The target is a Sel1 repeat family protein from Faecalibaculum rodentium.

Target sequence: MQSWHVSHHRHRAGSVVGLIPLSGLFAKDTLYAEGSVMDMEQELLNDVIREYRQLMEAGDLPAALPLIRQAAHWGDLESQILAADLYMNTLQNPAQALEYTRLAALNGDTESMLNLGMMLRERREFDKAFYFIQKAAMAGCTRAYEPLAAMYMMGQGTPRDLQQAKYWNLQGLEADPENAGLQRQHRVLEKAGC

Starting minibinder: PPFYIPPDFRELFNRLSGNDDDDDDDDDDEIRELARAAEEELVEDLKDDPKDDQRIHYDLYMEEAEGNPRLRRVIDDVFDRLERLRDDNGDD

Co-folded model of the target and the binder:
Amino acid sequence: MQSWHVSHHRHRAGSVVGLIPLSGLFAKDTLYAEGSVMDMEQELLNDVIREYRQLMEAGDLPAALPLIRQAAHWGDLESQILAADLYMNTLQNPAQALEYTRLAALNGDTESMLNLGMMLRERREFDKAFYFIQKAAMAGCTRAYEPLAAMYMMGQGTPRDLQQAKYWNLQGLEADPENAGLQRQHRVLEKAGC
Amino acid sequence: PPFYIPPDFRELFNRLSGNDDDDDDDDDDEIRELARAAEEELVEDLKDDPKDDQRIHYDLYMEEAEGNPRLRRVIDDVFDRLERLRDDNGDD
């Protein structure tokens, strides 16, 4: 049985250390009858998040990053989104940014579904890109409407379908009538007889 | 743009788009070489598409290039070449 004491193995700045699975740190031999086990797992996650927030405020990204990655792999959505952003915009590592975006998308974050779809589109993985952009749109991410309409118009990841493109374009214009990109799509669709 | 653009044309699009600071500093030779590469890339990418699909691509590119006459000339050149390729394949 795992006790209330859990060893913390802090990473040194600039080194890579293996990720520790959260589910393996506590006793787990009964159904949810162990409410105290879930409380301990959440407390450990909260402690890790609190620590990396302090390190980020101090400007110590090398010390914060392993903890951000750990929390992200433990399933914390905000940490997954933060890791994706850091790898894309600060560390310039698109492969890692893709992986953490995928974690967030699979965790149900609709903005991350859109971001993943657009990243996959840039990688020419059109079938997968269409899947995630469509999933984001169907979950109500209005920012996905213009890209989804465009994929239908261009036949990227889906057979070309101007009626589906018209549907999503009009949904986008209903949400944001002054969006210039949606207005441009609308003009093209009208010119094509839609 | 809300759709995939091939790499050379995307680079040209980014270099000629007017949303950033100053894009006319220099190097017309580099831009001309990029434009030629982007034209070849787009022609190769679209040459096997049906005419109606090529028209949708043209219209989308032209709308995205609004306010950018240099980029619109590249797009026009590409689709003029595509039309000539279709005429040649129409069996003279």
């Amino acid at each position: 049985m795992q006790s209330w004491h859990v060893s913390h193995h802090r990473h040194r700045a600039g080194s890579v250390v293996g990720l520790i699975p959260l589910s393996g740190l506590f006793a787990k031999d009964t159904l949810y009858a162990e409410g105290s086990v879930m409380d301990m797992e959440q407390e450990l996650l909260n402690d890790v998040i609190r620590e990396y927030r302090q390190l980020m405020e101090a400007g110590d990204l090398p010390a914060a990053l392993p903890l951000i990655r750990q929390a992200a792999h433990w399933g914390d959505l905000e940490s997954q989104i933060l890791a994706a952003d850091l790898y894309m915009n600060t560390l310039q590592n698109p492969a890692q940014a893709l992986e953490y975006t995928r974690l967030a998308a699979l965790n149900g974050d609709t903005e991350s579904m859109l971001n993943l779809g657009m990243m996959l589109r840039e990688r020419r993985e059109f079938d997968k890109a269409f899947y995630f952009i469509q999933k984001a749109a169907m979950a109500g991410c209005t920012r996905a409407y213009e890209p989804l309409a465009a994929m239908y118009m261009m036949g990227q990841g889906t057979p070309r379908d101007l009626q589906q493109a018209k549907y999503w374009n009009l949904q986008g214009l209903e949400a944001d009538p002054e969006n210039a990109g949606l207005q441009r799509q609308h003009r093209v669709l009208e010119k094509a007889g839609c | 743009p809300p759709f995939y653009i091939p790499p050379d044309f995307r680079e040209l699009f980014n270099r000629l788009s007017g949303n950033d600071d100053d894009d006319d500093d220099d190097d017309d030779d580099e831009i001309r070489e990029l434009a030629r590469a982007a034209e070849e890339e787009l022609v190769e990418d679209l040459k096997d598409d049906p005419k109606d699909d090529q028209r949708i691509h043209y219209d989308l590119y032209m709308e995205e290039a609004e306010g950018n006459p240099r980029l619109r000339r590249v797009i026009d050149d590409v689709f003029d070449r595509l039309e000539r390729l279709r005429d040649d394949n129409g069996d003279d």

All structures and binding changes here come from a structure prediction model's assessment of each interface, not from measurement.

## Trial 1: P7E, E63L, E64D

Mutating the starting binder with P7E, E63L and E64D sharply reduces predicted binding. On binder helix 3, E63 and E64 form salt bridges with target R187 and R184, while P7 has no steady contact. The variant cannot be placed reliably, perhaps because leucine removes one charge and aspartate shortens the other's reach. The starting design remains the current lead.

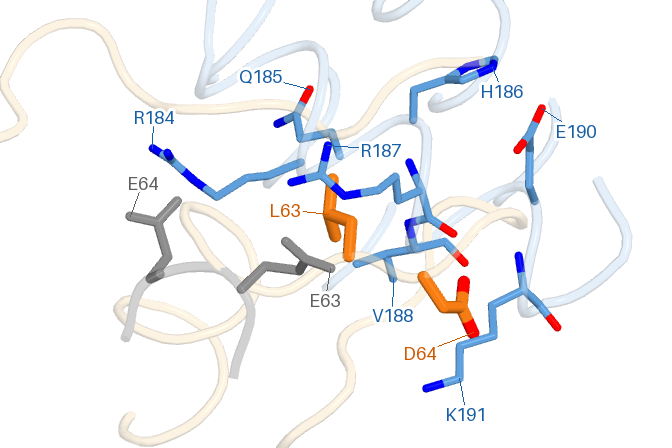
E63L and E64D overlaid on the earlier pose near target R184 and R187, with old side chains gray, new ones orange and target residues blue. These views use one predicted model apiece and draw its polar contacts as dashes; only those that persist from model to model count as bonds in the text.

## Trial 2: Y4R, I56V, E63R

With Y4R, I56V and E63R, computed binding goes far down. Y4, in the binder's N-terminal loop, normally rests against target R121, E122, R124 and F126, and I56 on helix 3 meets target M153 and L162. No clear binding mode emerges. Both new arginines may be repelled by target arginines, and valine offers less hydrophobic surface.

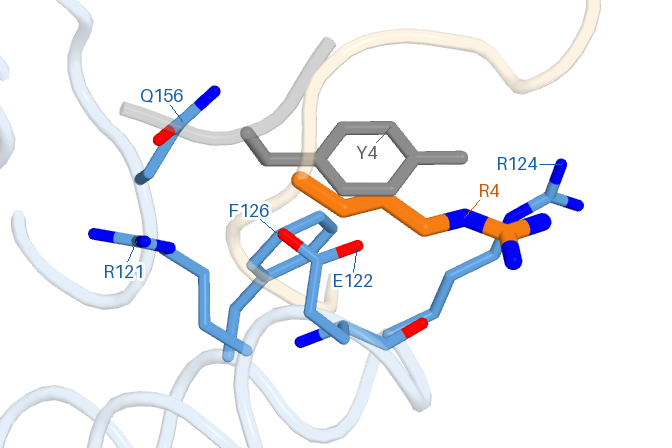
Y4R on the earlier pose, beside target R121, R124 and F126.

## Trial 3: Y4D, H57D, E64D, E66Y

Y4D, H57D, E64D and E66Y are expected to hurt badly. They remove the binder's Y4 ring, the H57 ring that touches target M154, and the E66 charge that pairs with target R187. Any of these losses could matter, but the variant's position is too uncertain to say.

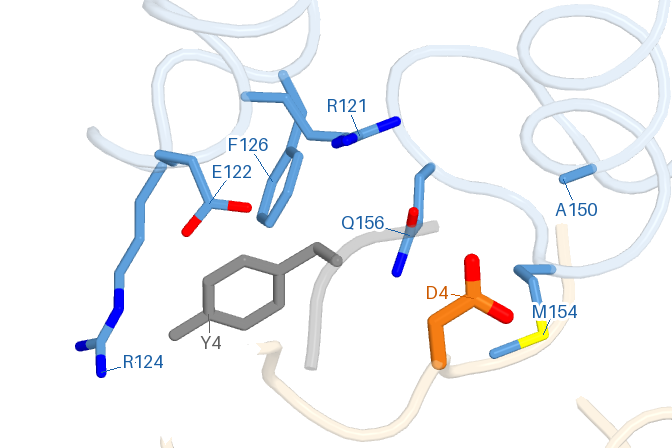
Y4D on the earlier pose, near target E122, R124 and F126.

## Trial 4: L60N, E63D, E64H

The combination L60N, E63D and E64H is predicted to strongly destabilize the complex. L60, on binder helix 3, covers target M153, M154 and V188, a greasy patch ill suited to polar asparagine. The other mutations probably disturb the nearby salt bridges, though there is no dependable structure to check.

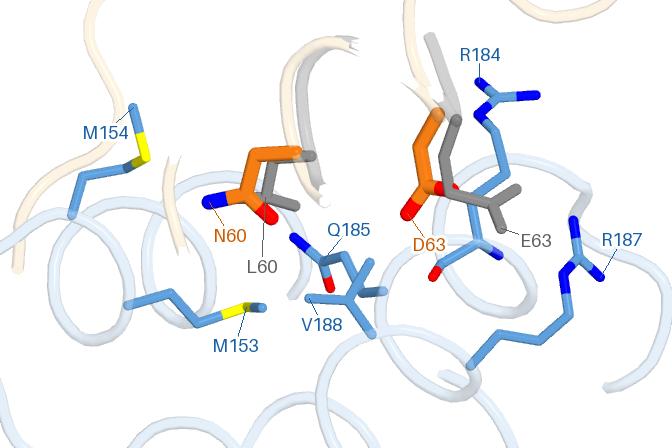
L60N and E63D on the earlier pose, with target M153, M154 and R187.

## Trial 5: F3I, I56M, H57Y, D59N

A variant carrying F3I, I56M, H57Y and D59N is expected to be a much weaker binder. In the current lead, F3 lies against target A150 and M154, and D59 pairs with target K191. Losing that charge while reshaping three packing residues may be why the model cannot settle on a placement.

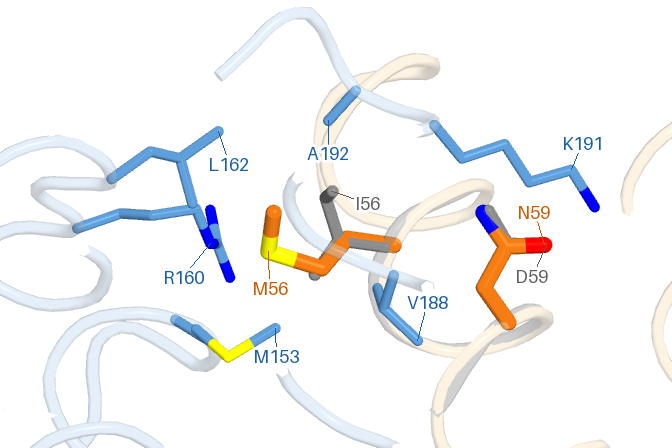
I56M and D59N on the earlier pose, by target M153, L162 and K191.

## Trial 6: Y4F, H57G

Y4F with H57G greatly reduces predicted binding. Phenylalanine lacks tyrosine's hydroxyl, so the hydrogen bond to target R124 is at risk. Glycine removes the side chain facing target M154 and can loosen a helix. The resulting pose is unreliable, and neither mutation can be singled out.

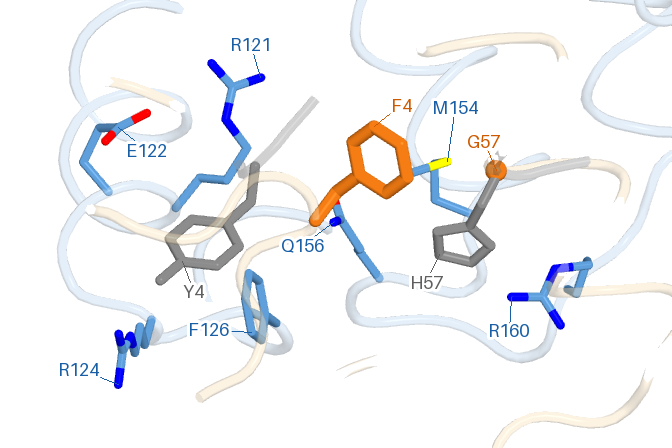
Y4F and H57G on the earlier pose, near target R124, F126 and M154.

## Trial 7: D45E, D53T

After D45E and D53T, computed binding goes up. On binder helix 2, D45 has no steady partner, whereas the longer E45 forms a salt bridge with target R124. On helix 3, T53 gives up aspartate's bridge to target R160 and only grazes that residue and M154. Binder P2 and F3 also lose contact with target A150. The trade appears worthwhile, and this becomes the current lead.

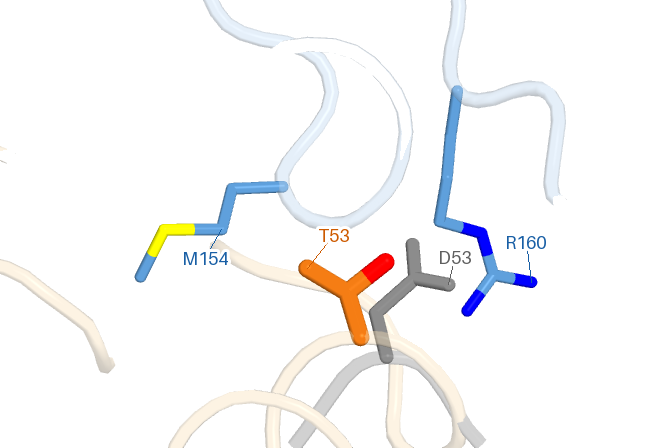
D53T beside target M154 and R160.

## Trial 8: Y4R, D52A, D59S

Adding Y4R, D52A and D59S is expected to hurt severely. Arginine again replaces a ring beside target R121 and R124, and serine cannot keep the salt bridge to target K191. Binder D52 has a backbone hydrogen bond with target R160, but without a trustworthy pose, alanine's effect is unclear.

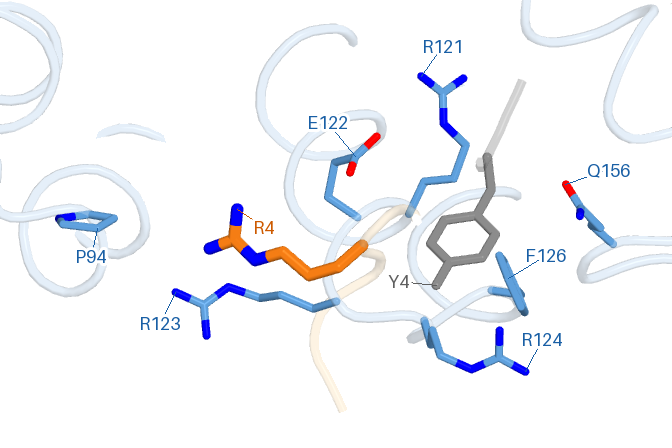
Y4R on the earlier pose, among target R121, E122, R124 and F126.

## Trial 9: E45D, T53D, E83R

Predicted binding is reduced by E45D, T53D and E83R. Binder D53 regains its bridge to target R160, D45 this time reaches target R124, and R83 on helix 4 makes no lasting contact. These contacts do not explain the drop, although it fits with undoing trial 7.

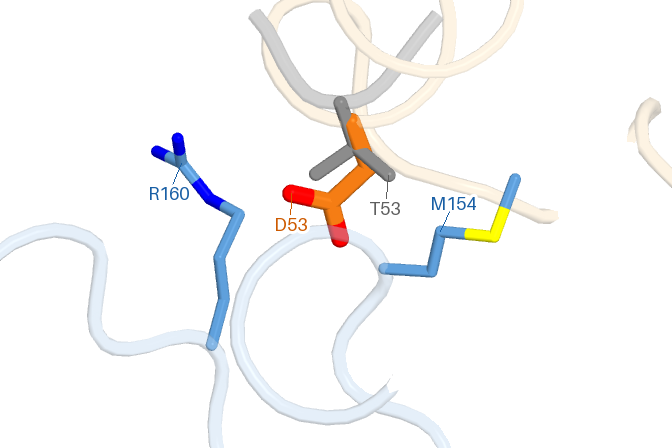
T53D next to target M154 and R160.

## Trial 10: D59Q, L60D, E63S, E64D

Together, D59Q, L60D, E63S and E64D send computed binding steeply down. Binder helix 3 loses acids that pair with target K191 and R187, and a charge replaces the leucine on target M153, M154 and V188. Burying a carboxylate is costly, which may help explain why no convincing complex forms in the model.

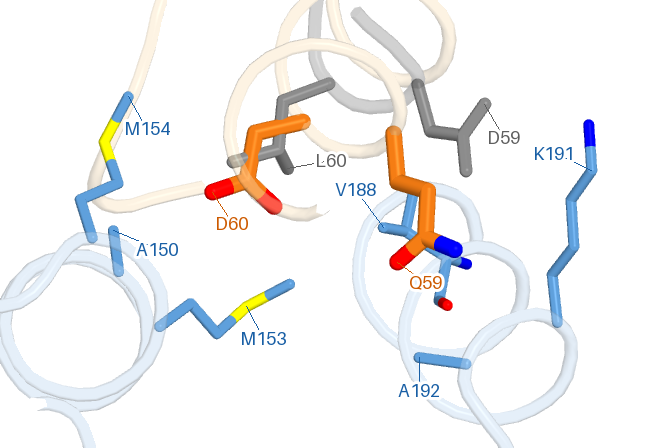
L60D and D59Q on the earlier pose, facing target M153, M154, V188 and K191.

## Trial 11: Y4F, E11R, D49L

Y4F, E11R and D49L improve predicted binding. Binder F4 keeps tyrosine's packing against target R121, E122, R124 and F126, suggesting that the ring matters more than the hydroxyl and that Y4F alone does not explain trial 6. Binder positions 11 and 49 have no steady target contact before or after, so the source of the gain is unclear. All three mutations join the current lead.

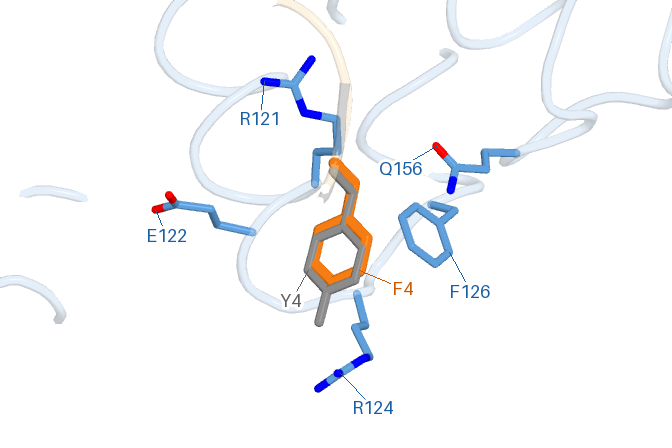
Y4F against target R121, E122, R124 and F126.

## Trial 12: F3Y, R10A, E64F

F3Y, R10A and E64F are predicted to destabilize the complex considerably. They remove two salt bridges, from binder R10 on helix 1 to target E122 and from binder E64 to target R184. Tyrosine also adds a hydroxyl to the ring touching target M154. With the binder's placement unresolved, the lost charge pairs are only a plausible cause.

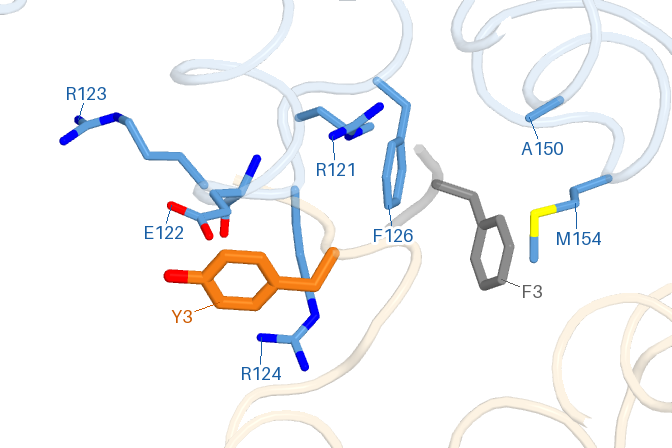
F3Y on the earlier pose, near target R121, A150 and M154.

## Trial 13: P1M, F3P

With P1M and F3P, the design is expected to be a far weaker binder. M1 finds no steady partner, and P3 only brushes target R121, where F3 had leaned on target M154. Binder P2 loses its backbone hydrogen bond to target R121 and its contact with E146, while F4 leaves target R124. Helix 3 gains some contacts, apparently too little to offset the disturbed loop.

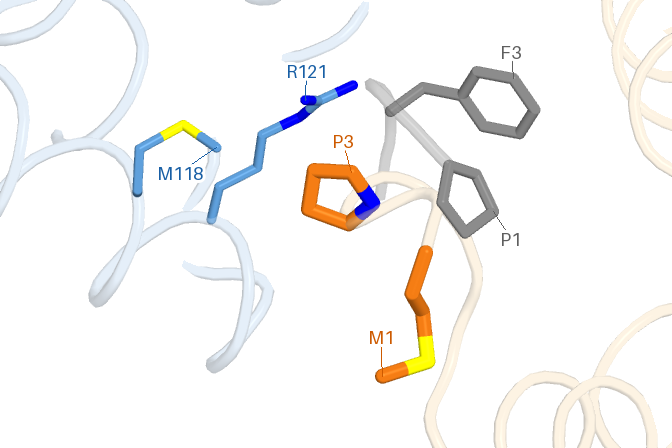
P1M and F3P near target M118 and R121, with the old binder overlaid on the new pose.

## Trial 14: F3W, D59N, E63Q

Computed binding falls a long way with F3W, D59N and E63Q. The amides resemble the acids they replace but lack the charge to bridge to target K191 and R187. Tryptophan may also be too bulky beside target M154. No reliable pose is available to separate these effects.

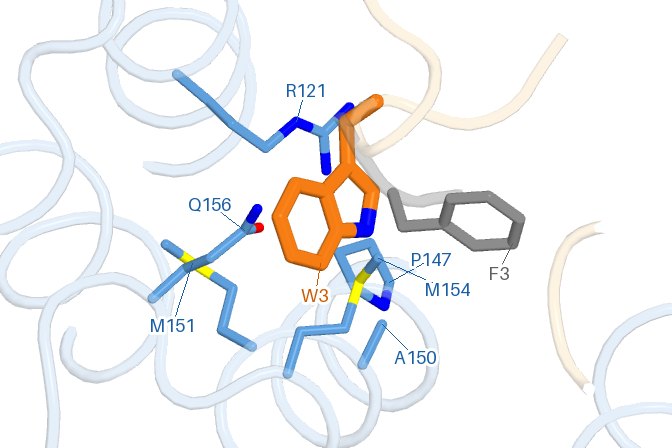
F3W on the earlier pose, by target A150, M151 and M154.

## Trial 15: E45P, D59E

The pair E45P and D59E reduces predicted binding substantially. Binder P45 touches target R124 but forms no salt bridge, and proline may distort helix 2. E59 retains the bridge to target K191. The binder's N-terminal loop also shifts, with F3 leaving target M154 and F4 leaving target R121, so the damage may extend beyond the mutated sites.

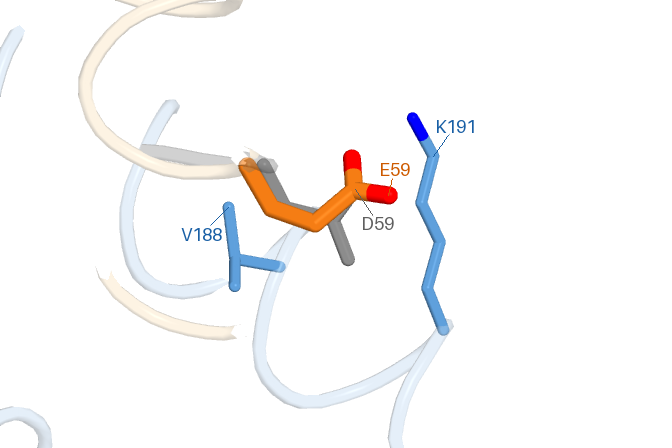
D59E with target V188 and K191.

## Trial 16: A38G, V43I, H57G, D59M

A38G, V43I, H57G and D59M are predicted to stabilize the complex. Binder M59 gives up the salt bridge but lies across target V188, K191 and now A192, whose nonpolar parts plausibly suit methionine. G57 hardly reaches target M154, and binder T53 settles against that residue as F3 leaves it.

Binder positions 38 and 43 make no steady contact, but E41 gains a bridge to target R124 and P1 a backbone hydrogen bond to target R121. No single mutation can take the credit, and all four enter the current lead. It now contains both mutations from trial 6, so their effect seems to depend on context.

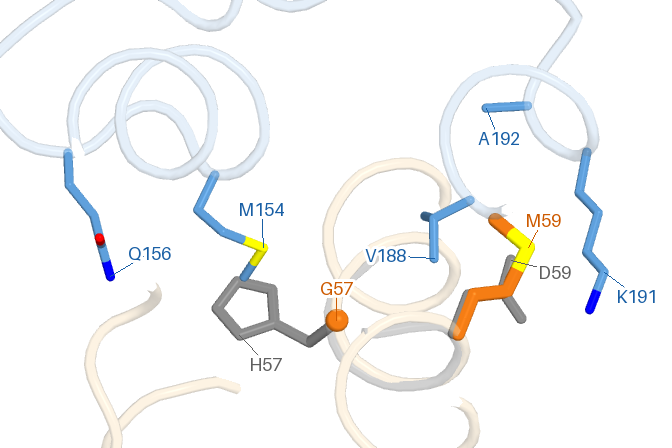
D59M and H57G with target M154, V188, K191 and A192.

## Trial 17: F4R, E45L, D52E, M59Q

F4R, E45L, D52E and M59Q are expected to hurt greatly. Target R124 loses both an aromatic neighbor and an acidic partner, and polar glutamine replaces the methionine on target V188 and A192. Binder D52 only skims target R160, so its mutation may matter less, though the variant cannot be positioned with confidence.

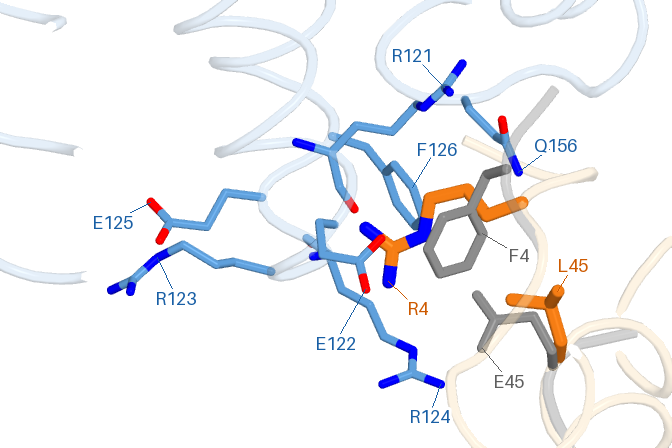
F4R and E45L on the earlier pose, around target R121, R124 and F126.

## The resulting design

The best design comes from trial 16 and carries Y4F, E11R, A38G, V43I, D45E, D49L, D53T, H57G and D59M. Its interface is modelled confidently, and its predicted binding is far better than at the start.

Final sequence: PPFFIPPDFRRLFNRLSGNDDDDDDDDDDEIRELARAGEEELIEELKDLPKDTQRIGYMLYMEEAEGNPRLRRVIDDVFDRLERLRDDNGDD

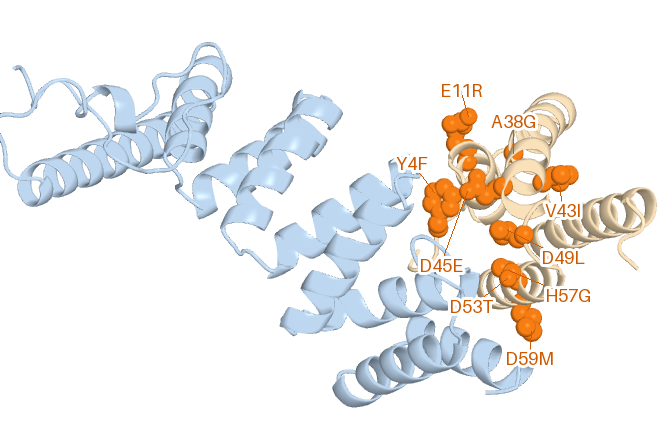
The final complex, with the target pale blue, the binder pale orange and side chains that differ from the start as orange spheres.

## What this target wants

The predictions favor an aromatic ring at binder position 4, against target R121, E122, R124 and F126, and an N-terminal loop that keeps its backbone hydrogen bonds to target R121. On helix 3, they favor hydrophobic I56, M59 and L60 over target M153, M154, L162, V188 and A192.

Complementary charges surround this packing. Binder E41 and E45 pair with target R124, binder E63, E64 and E66 with the target's R184, R187 and K191 cluster, and binder R10 with target E122.

Because mutations always came in groups, lessons about single positions are inferences. Still, the predictions argue against a charge at binder position 4, a polar residue at 60, proline at 3 or 45, and removing or shortening the glutamates at 63 and 64.